Scientist: The surface this minibinder covers on ScpB, an SMC-Scp complex subunit from Actinomycetota, is a largely hydrophobic patch of helices and loops with charged residues around it.

The target sequence is: MPDYPDATLTAPLEALLLMATEPLSALELAQAVEVPVAEVTAALEMLARFYDDTGRGFELRHVGQGWRFYTRAEHADLIGRWVMEGQQAKLSQAALETLAVVAYLQPISRSRVSGIRGVNVDGVMRTLVTRGLVEEAGSSEETGAMLFRTSAVFLEKMGFTSLDDFPPIAPYLPEASLLEAELAGQAEALARDDASTHPAHEAALPHNKEDA

The starting binder is: EREEELRFIRIIADRILDDFDDDFDDGDYDRKELEEKKDDLFDRLREFIREVKKAGPDSSDERREGLRLVIKIFPKLLELVFNELDDDDDDDR

In silico complex, binder last:
């Protein structure tokens, strides 16, 4: 790694530039660190070259009367996608599959959703709640676990006026372990976690494989 | 007997899935065409669920296959509704 300039002066300058909301002049920086302007200017020029020479994702530029950090142009597409994701990003496939499970099996606990999906769903559940598509529906009296359901926003976007318009498939779903086996073939262990929190001797469906 | 209904349901679901996986993902459809596909898929899904209800639970093989097809179809419908037709994303398609 190229030699980093002596941090006695450059580190305070970096700290001030990192916190700045607008370009800072060499005079302003010199006053803040109590160092002559010529020395601050030389340090800033050295930092700018150091960032360029070491291929940082950002650069230090002198623009107008001041200095400021900028992200480098070759990362503009990545940064643009990041910003758009924070505003109106499309739901991932994992989020869509999780939403489908909630829609059909609501009210349902997070652990049951995870068991059916065969993966951890904490992140996608948070996304669905943040997007207003899924909401908390109280707690299970048997386990105390938070239950989730689809929201009124979900129904409106699907074109339904109530959950009764939504085609139910729950009576046709086997126990979560069987569903999990069909979808992934390997996540059956997590499906049992939900079964231990309600009548363990009954399947998720009334008609069921307990006779096995 | 219900065996004919279950076979018919599977044929319908397979055709719905075929329509989804290829034509839909090309991205050549404008918004109006996507709305029409959404409405058509809702109607087909609703009809499919009705037929599964009429057939009732049967052999584990037929029920498992029907379930698998529903699980594949519904996320695709959700994708259309929430990713392709979402208005608050400046009509991002």
């Amino acid at each position: 790694m190229p030699d980093y300039p002596d941090a006695t002066l450059t580190a305070p300058l970096e700290a001030l530039l990192l916190m700045a909301t607008e370009p800072l002049s060499a005079l302003e920086l010199a006053q803040a660190v109590e160092v002559p302007v010529a020395e601050v200017t030389a340090a800033l020029e050295m930092l700018a070259r150091f960032y360029d020479d070491t291929g940082r994702g950002f650069e230090l530029r002198h623009v107008g009367q001041g200095w400021r950090f900028y992200t480098r142009a070759e990362h503009a597409d990545l940064i643009g996608r990041w910003v758009m994701e924070g505003q109106q990003a499309k739901l991932s496939q994992a989020a869509l599959e999780t939403l489908a499970v909630v829609a059909y099996l609501q009210p349902i606990s997070r652990s049951r959703v995870s068991g059916i999906r065969g993966v951890n769903v904490d992140g996608v559940m948070r996304t669905l709640v943040t997007r207003g598509l899924v909401e908390e529906a109280g707690s299970s009296e048997e386990t105390g676990a938070m239950l989730f359901r689809t929201s009124a926003v979900f129904l409106e976007k699907m074109g339904f006026t109530s959950l009764d318009d939504f085609p139910p498939i729950a009576p046709y779903l086997p126990e979560a372990s069987l569903l999990e086996a069909e979808l992934a073939g390997q996540a059956e262990a997590l499906a049992r976690d939900d079964a231990s929190t309600h009548p363990a001797h009954e399947a998720a469906l009334p008609h069921n494989k307990e006779d096995a | 007997e219900r065996e004919e209904e279950l076979r018919f349901i599977r044929i319908i679901a397979d055709r719905i899935l075929d329509d989804f996986d290829d034509d839909f993902d090309d991205g050549d459809y404008d918004r109006k065409e996507l709305e029409e596909k959404k409405d058509d898929l809702f109607d087909r899904l609703r009809e499919f669920i009705r037929e599964v209800k009429k057939a009732g639970p049967d052999s584990s093989d037929e029920r498992r296959e029907g379930l698998r097809l529903v699980i594949k179809i519904f996320p695709k419908l959700l994708e259309l509704v929430f990713n392709e037709l979402d208005d608050d994303d400046d009509d991002d398609r």

Colleague: All the complexes are computer models, so every outcome is predicted rather than measured. The binder meets that surface with its second and third helices, and each variant alters the best design so far.

Scientist: What does P57L do? Pro57 is a binder loop residue with no stable target contact.

Colleague: The modelled interface improves, so P57L stays. Leucine makes no stable contact either, but the binder shifts: its Pro75 gains target Leu96, while its Phe42 loses target Met158. The benefit is probably indirect, perhaps through a more flexible loop.

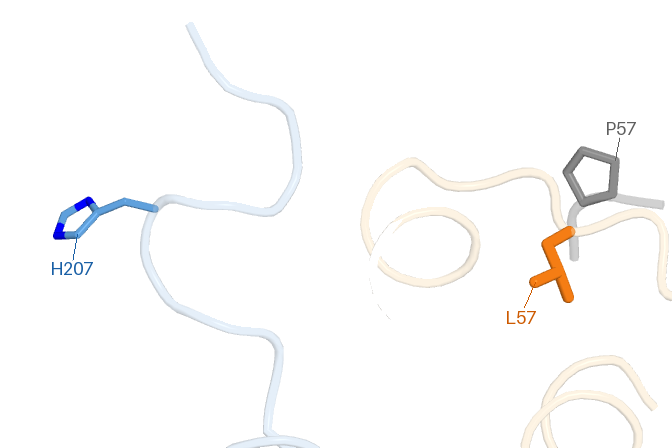
P57L is shown near target His207, with the old side chain gray, the new orange and target residues blue. In every panel, a dashed line is a polar contact in that particular model; only those that persist from model to model count as bonds in the text.

Scientist: And D30T, in a loop, with E33Q, in helix 2? Neither original residue engages the target.

Colleague: That is a predicted gain, and both carry forward. The new residues also stay off the target, but the binder moves and its Asp25 forms a salt bridge with target Lys90. Trimming negative charge may help this acidic binder, though neither substitution is isolated.

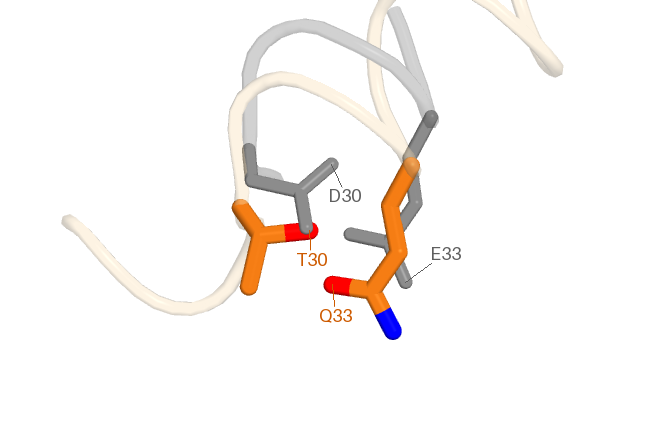
D30T and E33Q are shown, with no target residue near enough to draw.

Scientist: What about L78F? Leu78, in helix 3, lies against target Leu96, Leu99, Ala100, Phe154 and Met158.

Colleague: Computed binding goes down, so leucine remains. The ring adds target Ala103 and Phe166 but loses Leu96. The binder also shifts, and its Phe74 leaves target Met158. With these neighbours, extra bulk may disturb the packing.

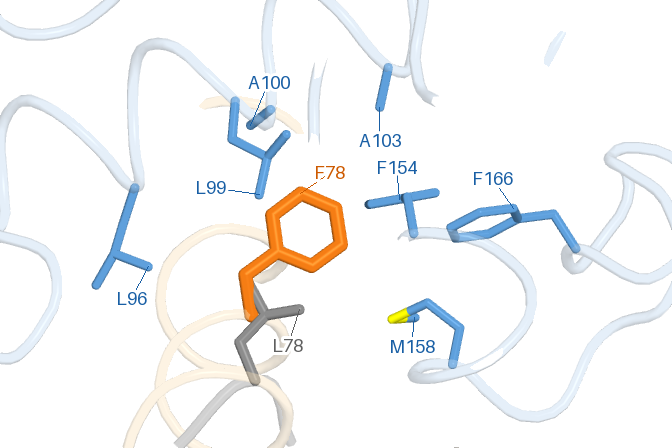
L78F is shown among target Leu96, Leu99, Ala100, Ala103, Phe154, Met158 and Phe166.

Scientist: How do I9L, P75T, D91S and D92N fare? Pro75, in helix 3, touches target Leu96, Glu97 and Ala100; the others, in helix 1 and the tail, lack stable contacts.

Colleague: This variant is more likely to bind, by the model, and becomes the best design so far. Thr75 keeps target Leu96 and Glu97, and binder Ile71 gains target Tyr104, although binder Phe74 and Leu78 lose target Met158 and Leu96 respectively. Replacing proline restores a backbone amide hydrogen and may steady the helix, but the credit belongs to the group.

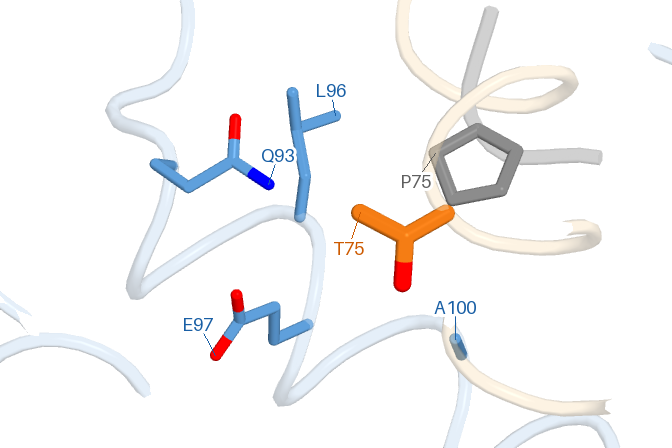
P75T is shown with target Gln93, Leu96, Glu97 and Ala100.

Scientist: And D90R, where the tail's Asp90 has no regular target partner?

Colleague: Computed binding is about the same, so aspartate stays. Arg90 reaches target Gln88 but approaches the positive Arg131 and Lys157 too. Repulsion may offset the added packing.

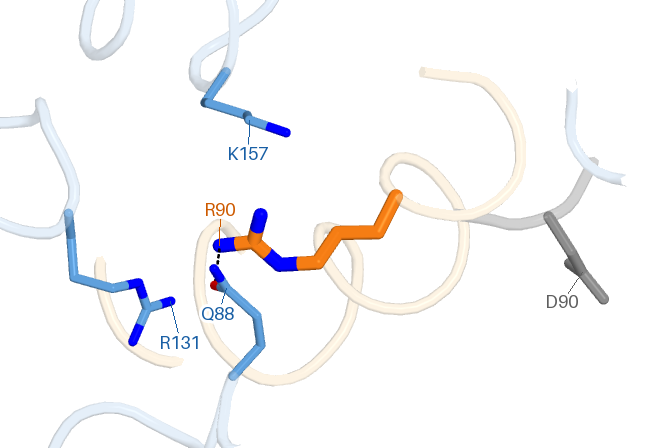
D90R is shown with target Gln88, Arg131 and Lys157, the old binder overlaid on the new pose.

Scientist: What about D28G, at a loop position away from the target?

Colleague: The modelled interface holds level, and the substitution is dropped. Glycine makes no contact either; binder Phe74 regains target Met158 without evident benefit.

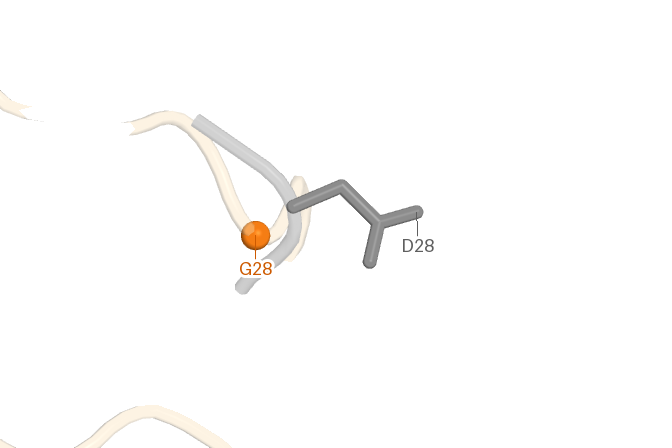
D28G is shown with the old binder overlaid on the new pose and no target residue nearby.

Scientist: Take K38R, R64Q, L78V and R93Y. Lys38 in helix 2 grazes target Met158, and Arg64 in helix 3 grazes target Leu183. Leu78 meets target Leu99, Ala100, Phe154 and Met158, while the terminal Arg93 has no stable partner.

Colleague: It is a poorer predicted binder and is set aside. Val78 touches target Leu96, Leu99 and Met158 but loses Ala100 and Phe154. Arg38 brushes target Met158 and Gly159; binder Gln64 and Tyr93 hold no contact. Valine may be too short for this space, though the other substitutions could contribute.

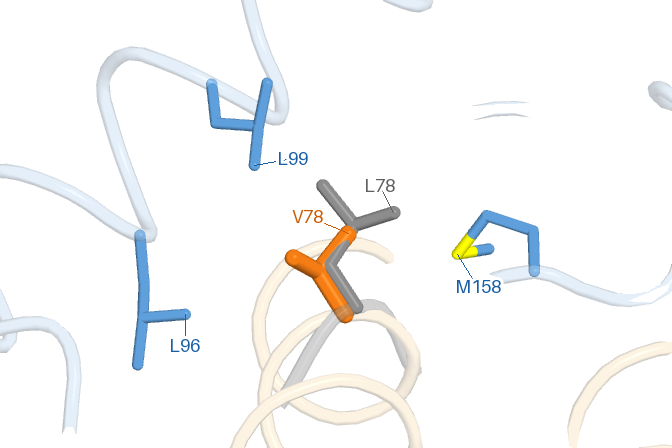
L78V is shown with target Leu96, Leu99 and Met158, the old binder overlaid on the new pose.

Scientist: And V70I? Val70, in helix 3, rests against target Tyr104.

Colleague: There is no clear predicted gain or loss, so valine stays. Isoleucine only skims that tyrosine, suggesting its extra carbon adds no useful packing.

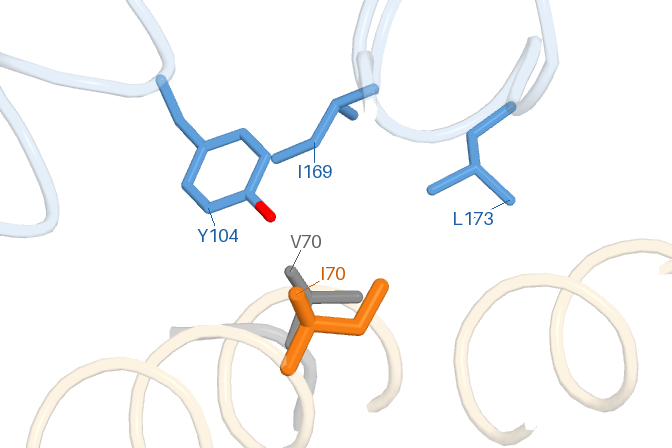
V70I is shown with target Tyr104, Ile169 and Leu173.

Scientist: What does R68K do? Arg68, also in helix 3, has no lasting target contact.

Colleague: Computed binding hardly moves, and arginine is retained. Lysine keeps the charge and just reaches target Ile116, probably too lightly to matter.

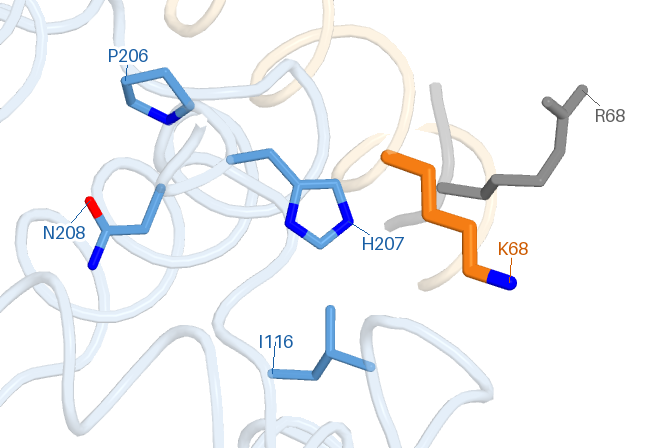
R68K is shown with target Ile116, Pro206, His207 and Asn208.

Scientist: How about V81W? Val81, in helix 3, sits against target Lys157 and Met158.

Colleague: The modelled interface deteriorates, so valine remains. Tryptophan keeps target Met158 and hydrogen-bonds to the backbone of Lys157. However, the binder shifts, its Asp86 loses a salt bridge to that lysine, and its Ile71 leaves target Tyr104. Accommodating the large ring seems to cost more than the hydrogen bond returns.

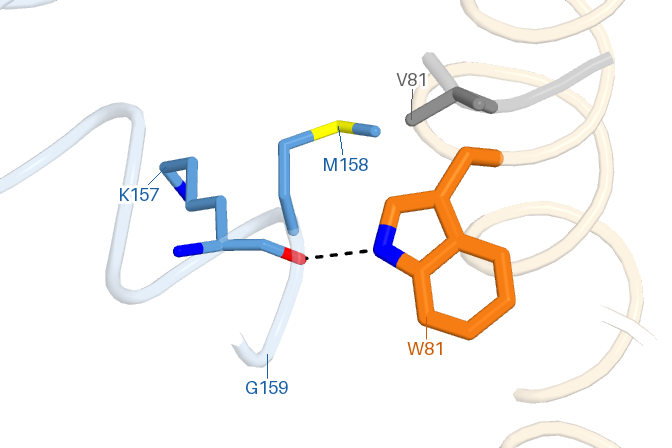
V81W is shown with target Lys157, Met158 and Gly159.

Scientist: And F74L, T75W and V81L, all in helix 3? Phe74 contacts target Ala100, Ala103, Phe166 and Ile169; Thr75 meets target Leu96 and Glu97; Val81 meets target Lys157 and Met158.

Colleague: That brings a large predicted loss, and the variant is discarded. The binder cannot be placed reliably, so no contacts explain it. Tryptophan might crowd the target helix, but no single substitution can be blamed.

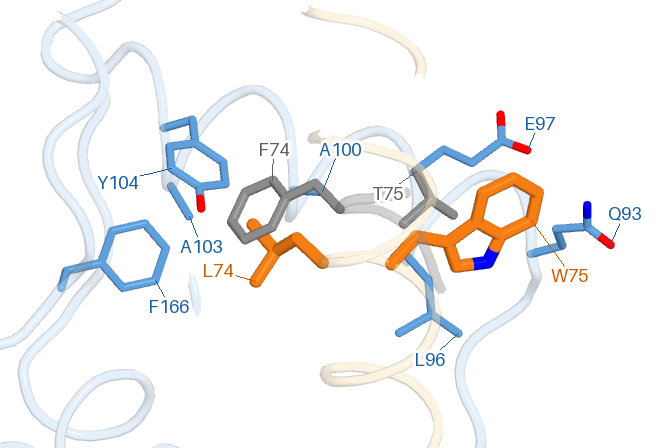
F74L and T75W are shown with target Gln93, Leu96, Glu97, Ala100, Ala103, Tyr104 and Phe166.

Scientist: What about R46K, K53E and F74L? In helix 2, Arg46 touches target Pro167 and Lys53 touches target Tyr172; binder Phe74 has the contacts just described.

Colleague: Computed binding goes up, and all three carry forward. Lys46 keeps target Pro167, now joined by binder Leu45, and Glu53 meets target Pro171. Leu74 nestles against target Ala100, Tyr104 and Phe166. A smaller hydrophobic side chain may let the helices settle better, although its contribution is not isolated. It also suggests that F74L alone does not explain the previous loss.

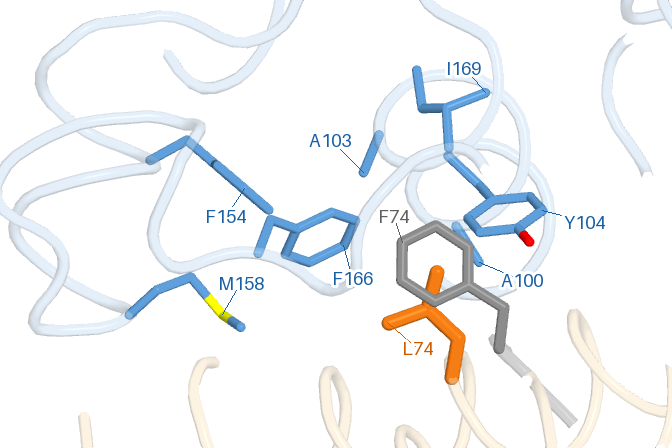
F74L is shown with target Ala100, Ala103, Tyr104, Phe154, Met158, Phe166 and Ile169.

Scientist: And L45M with F82T? Leu45, in helix 2, touches target Pro167. Phe82, in helix 3, contacts target Leu91, Leu99, Leu133, Phe154, Lys157 and Met158.

Colleague: This variant is far less likely to bind, by the model, and is dropped. Thr82 retains only target Leu91, and binder Met45 has no stable contact. The binder shifts, its Asn83 and Asp86 losing their packing against target Leu91 and Lys157 respectively. Small, polar threonine probably leaves a hydrophobic pocket unfilled, though L45M may share the blame.

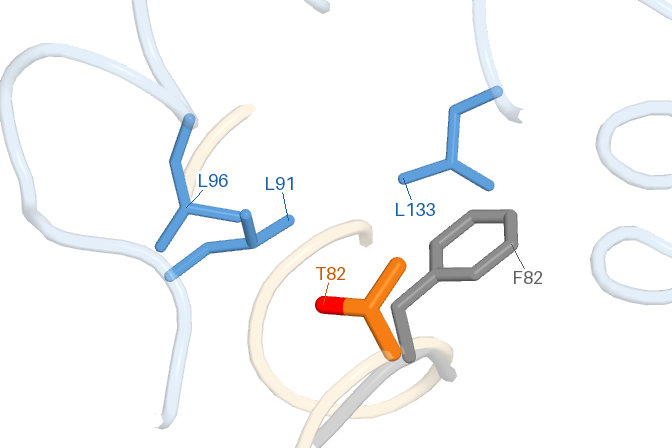
F82T is shown with target Leu91, Leu96 and Leu133, the old binder overlaid on the new pose.

Scientist: How do D28G, R68H and L78F fare together? Only Leu78 engages the target, at Leu99, Ala100, Phe154 and Met158.

Colleague: It is a comparable predicted binder, so the best design so far stands. His68 meets target Ile116, and binder Phe78 adds target Ala103 and Phe166. The earlier loss with L78F does not recur, perhaps because binder Leu74 leaves more room, or because the accompanying substitutions compensate.

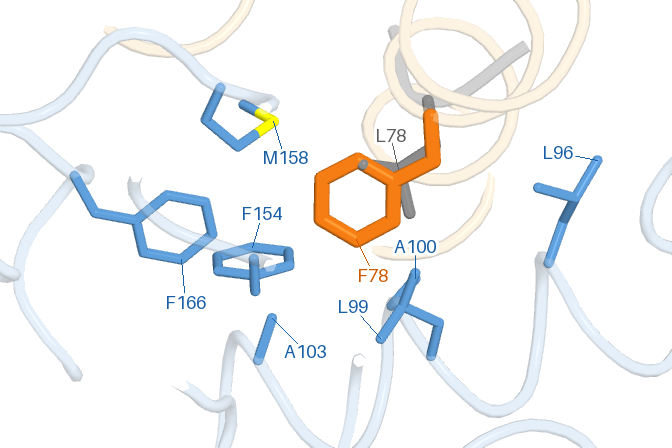
L78F is shown with target Leu96, Leu99, Ala100, Ala103, Phe154, Met158 and Phe166.

Scientist: What about F42Y, R64Q and D87E? Phe42, in helix 2, lies on target Phe160, Phe166 and Pro167. In helix 3, Arg64 and Asp87 lightly touch target Glu182 and Lys90 respectively.

Colleague: Computed binding is essentially unchanged, and none is kept. Tyr42 hydrogen-bonds to the backbone of target Asp165 but loses Phe166, possibly an even trade. Gln64 brushes target Glu182 and Leu183, while binder Glu87 rests against target Lys90.

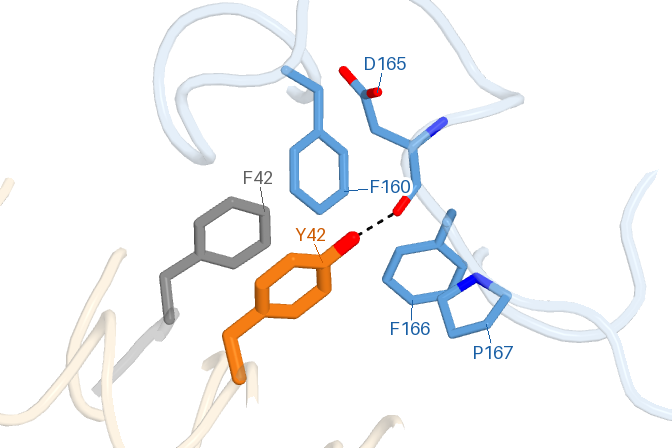
F42Y is shown with target Phe160, Asp165, Phe166 and Pro167.

Scientist: Which design is best overall?

Colleague: The one carrying I9L, D30T, E33Q, R46K, K53E, P57L, F74L, P75T, D91S and D92N. It is a far better predicted binder than the start, with a confidently modelled interface.

Its sequence is: EREEELRFLRIIADRILDDFDDDFDDGDYTRKQLEEKKDDLFDRLKEFIREVEKAGLDSSDERREGLRLVIKILTKLLELVFNELDDDDDSNR

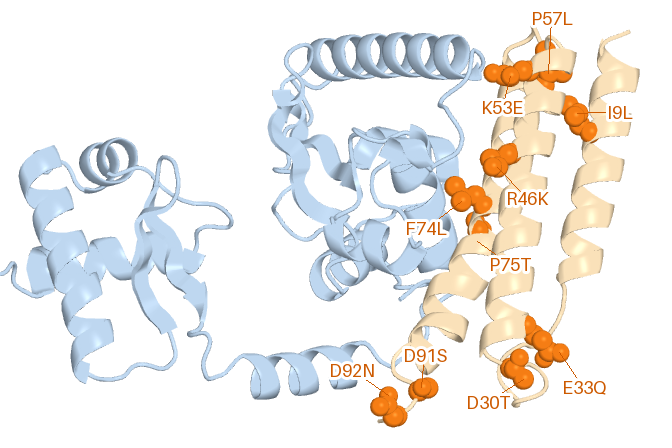
The whole final complex is shown with the target pale blue, the binder pale orange and side chains differing from the start as orange spheres.

Scientist: So what does this target want from a binder?

Colleague: The predictions favor a hydrophobic face on helix 3. Binder Phe82 supplies a large ring between target Leu91, Leu133 and Phe154, with leucines at binder positions 74 and 78 and compact residues at 75 and 81. Binder Val70 and Ile71 cover target Tyr104, while Phe42, Leu45 and Ile49 from helix 2 gather around target Pro167. At the edge, binder Glu84 and Asp86 pair with target Lys90 and Lys157, and binder Asn83 hydrogen-bonds to the backbone of target Leu91.

Predicted gains also accompany replacing the binder's prolines and removing some acidic residues outside the interface. The predictions disfavor tryptophan at 81, phenylalanine at 78 beside Phe74, and combinations that shrink 78 or 82 or enlarge both 75 and 81. Extra contacts seem to help little unless the surrounding packing survives.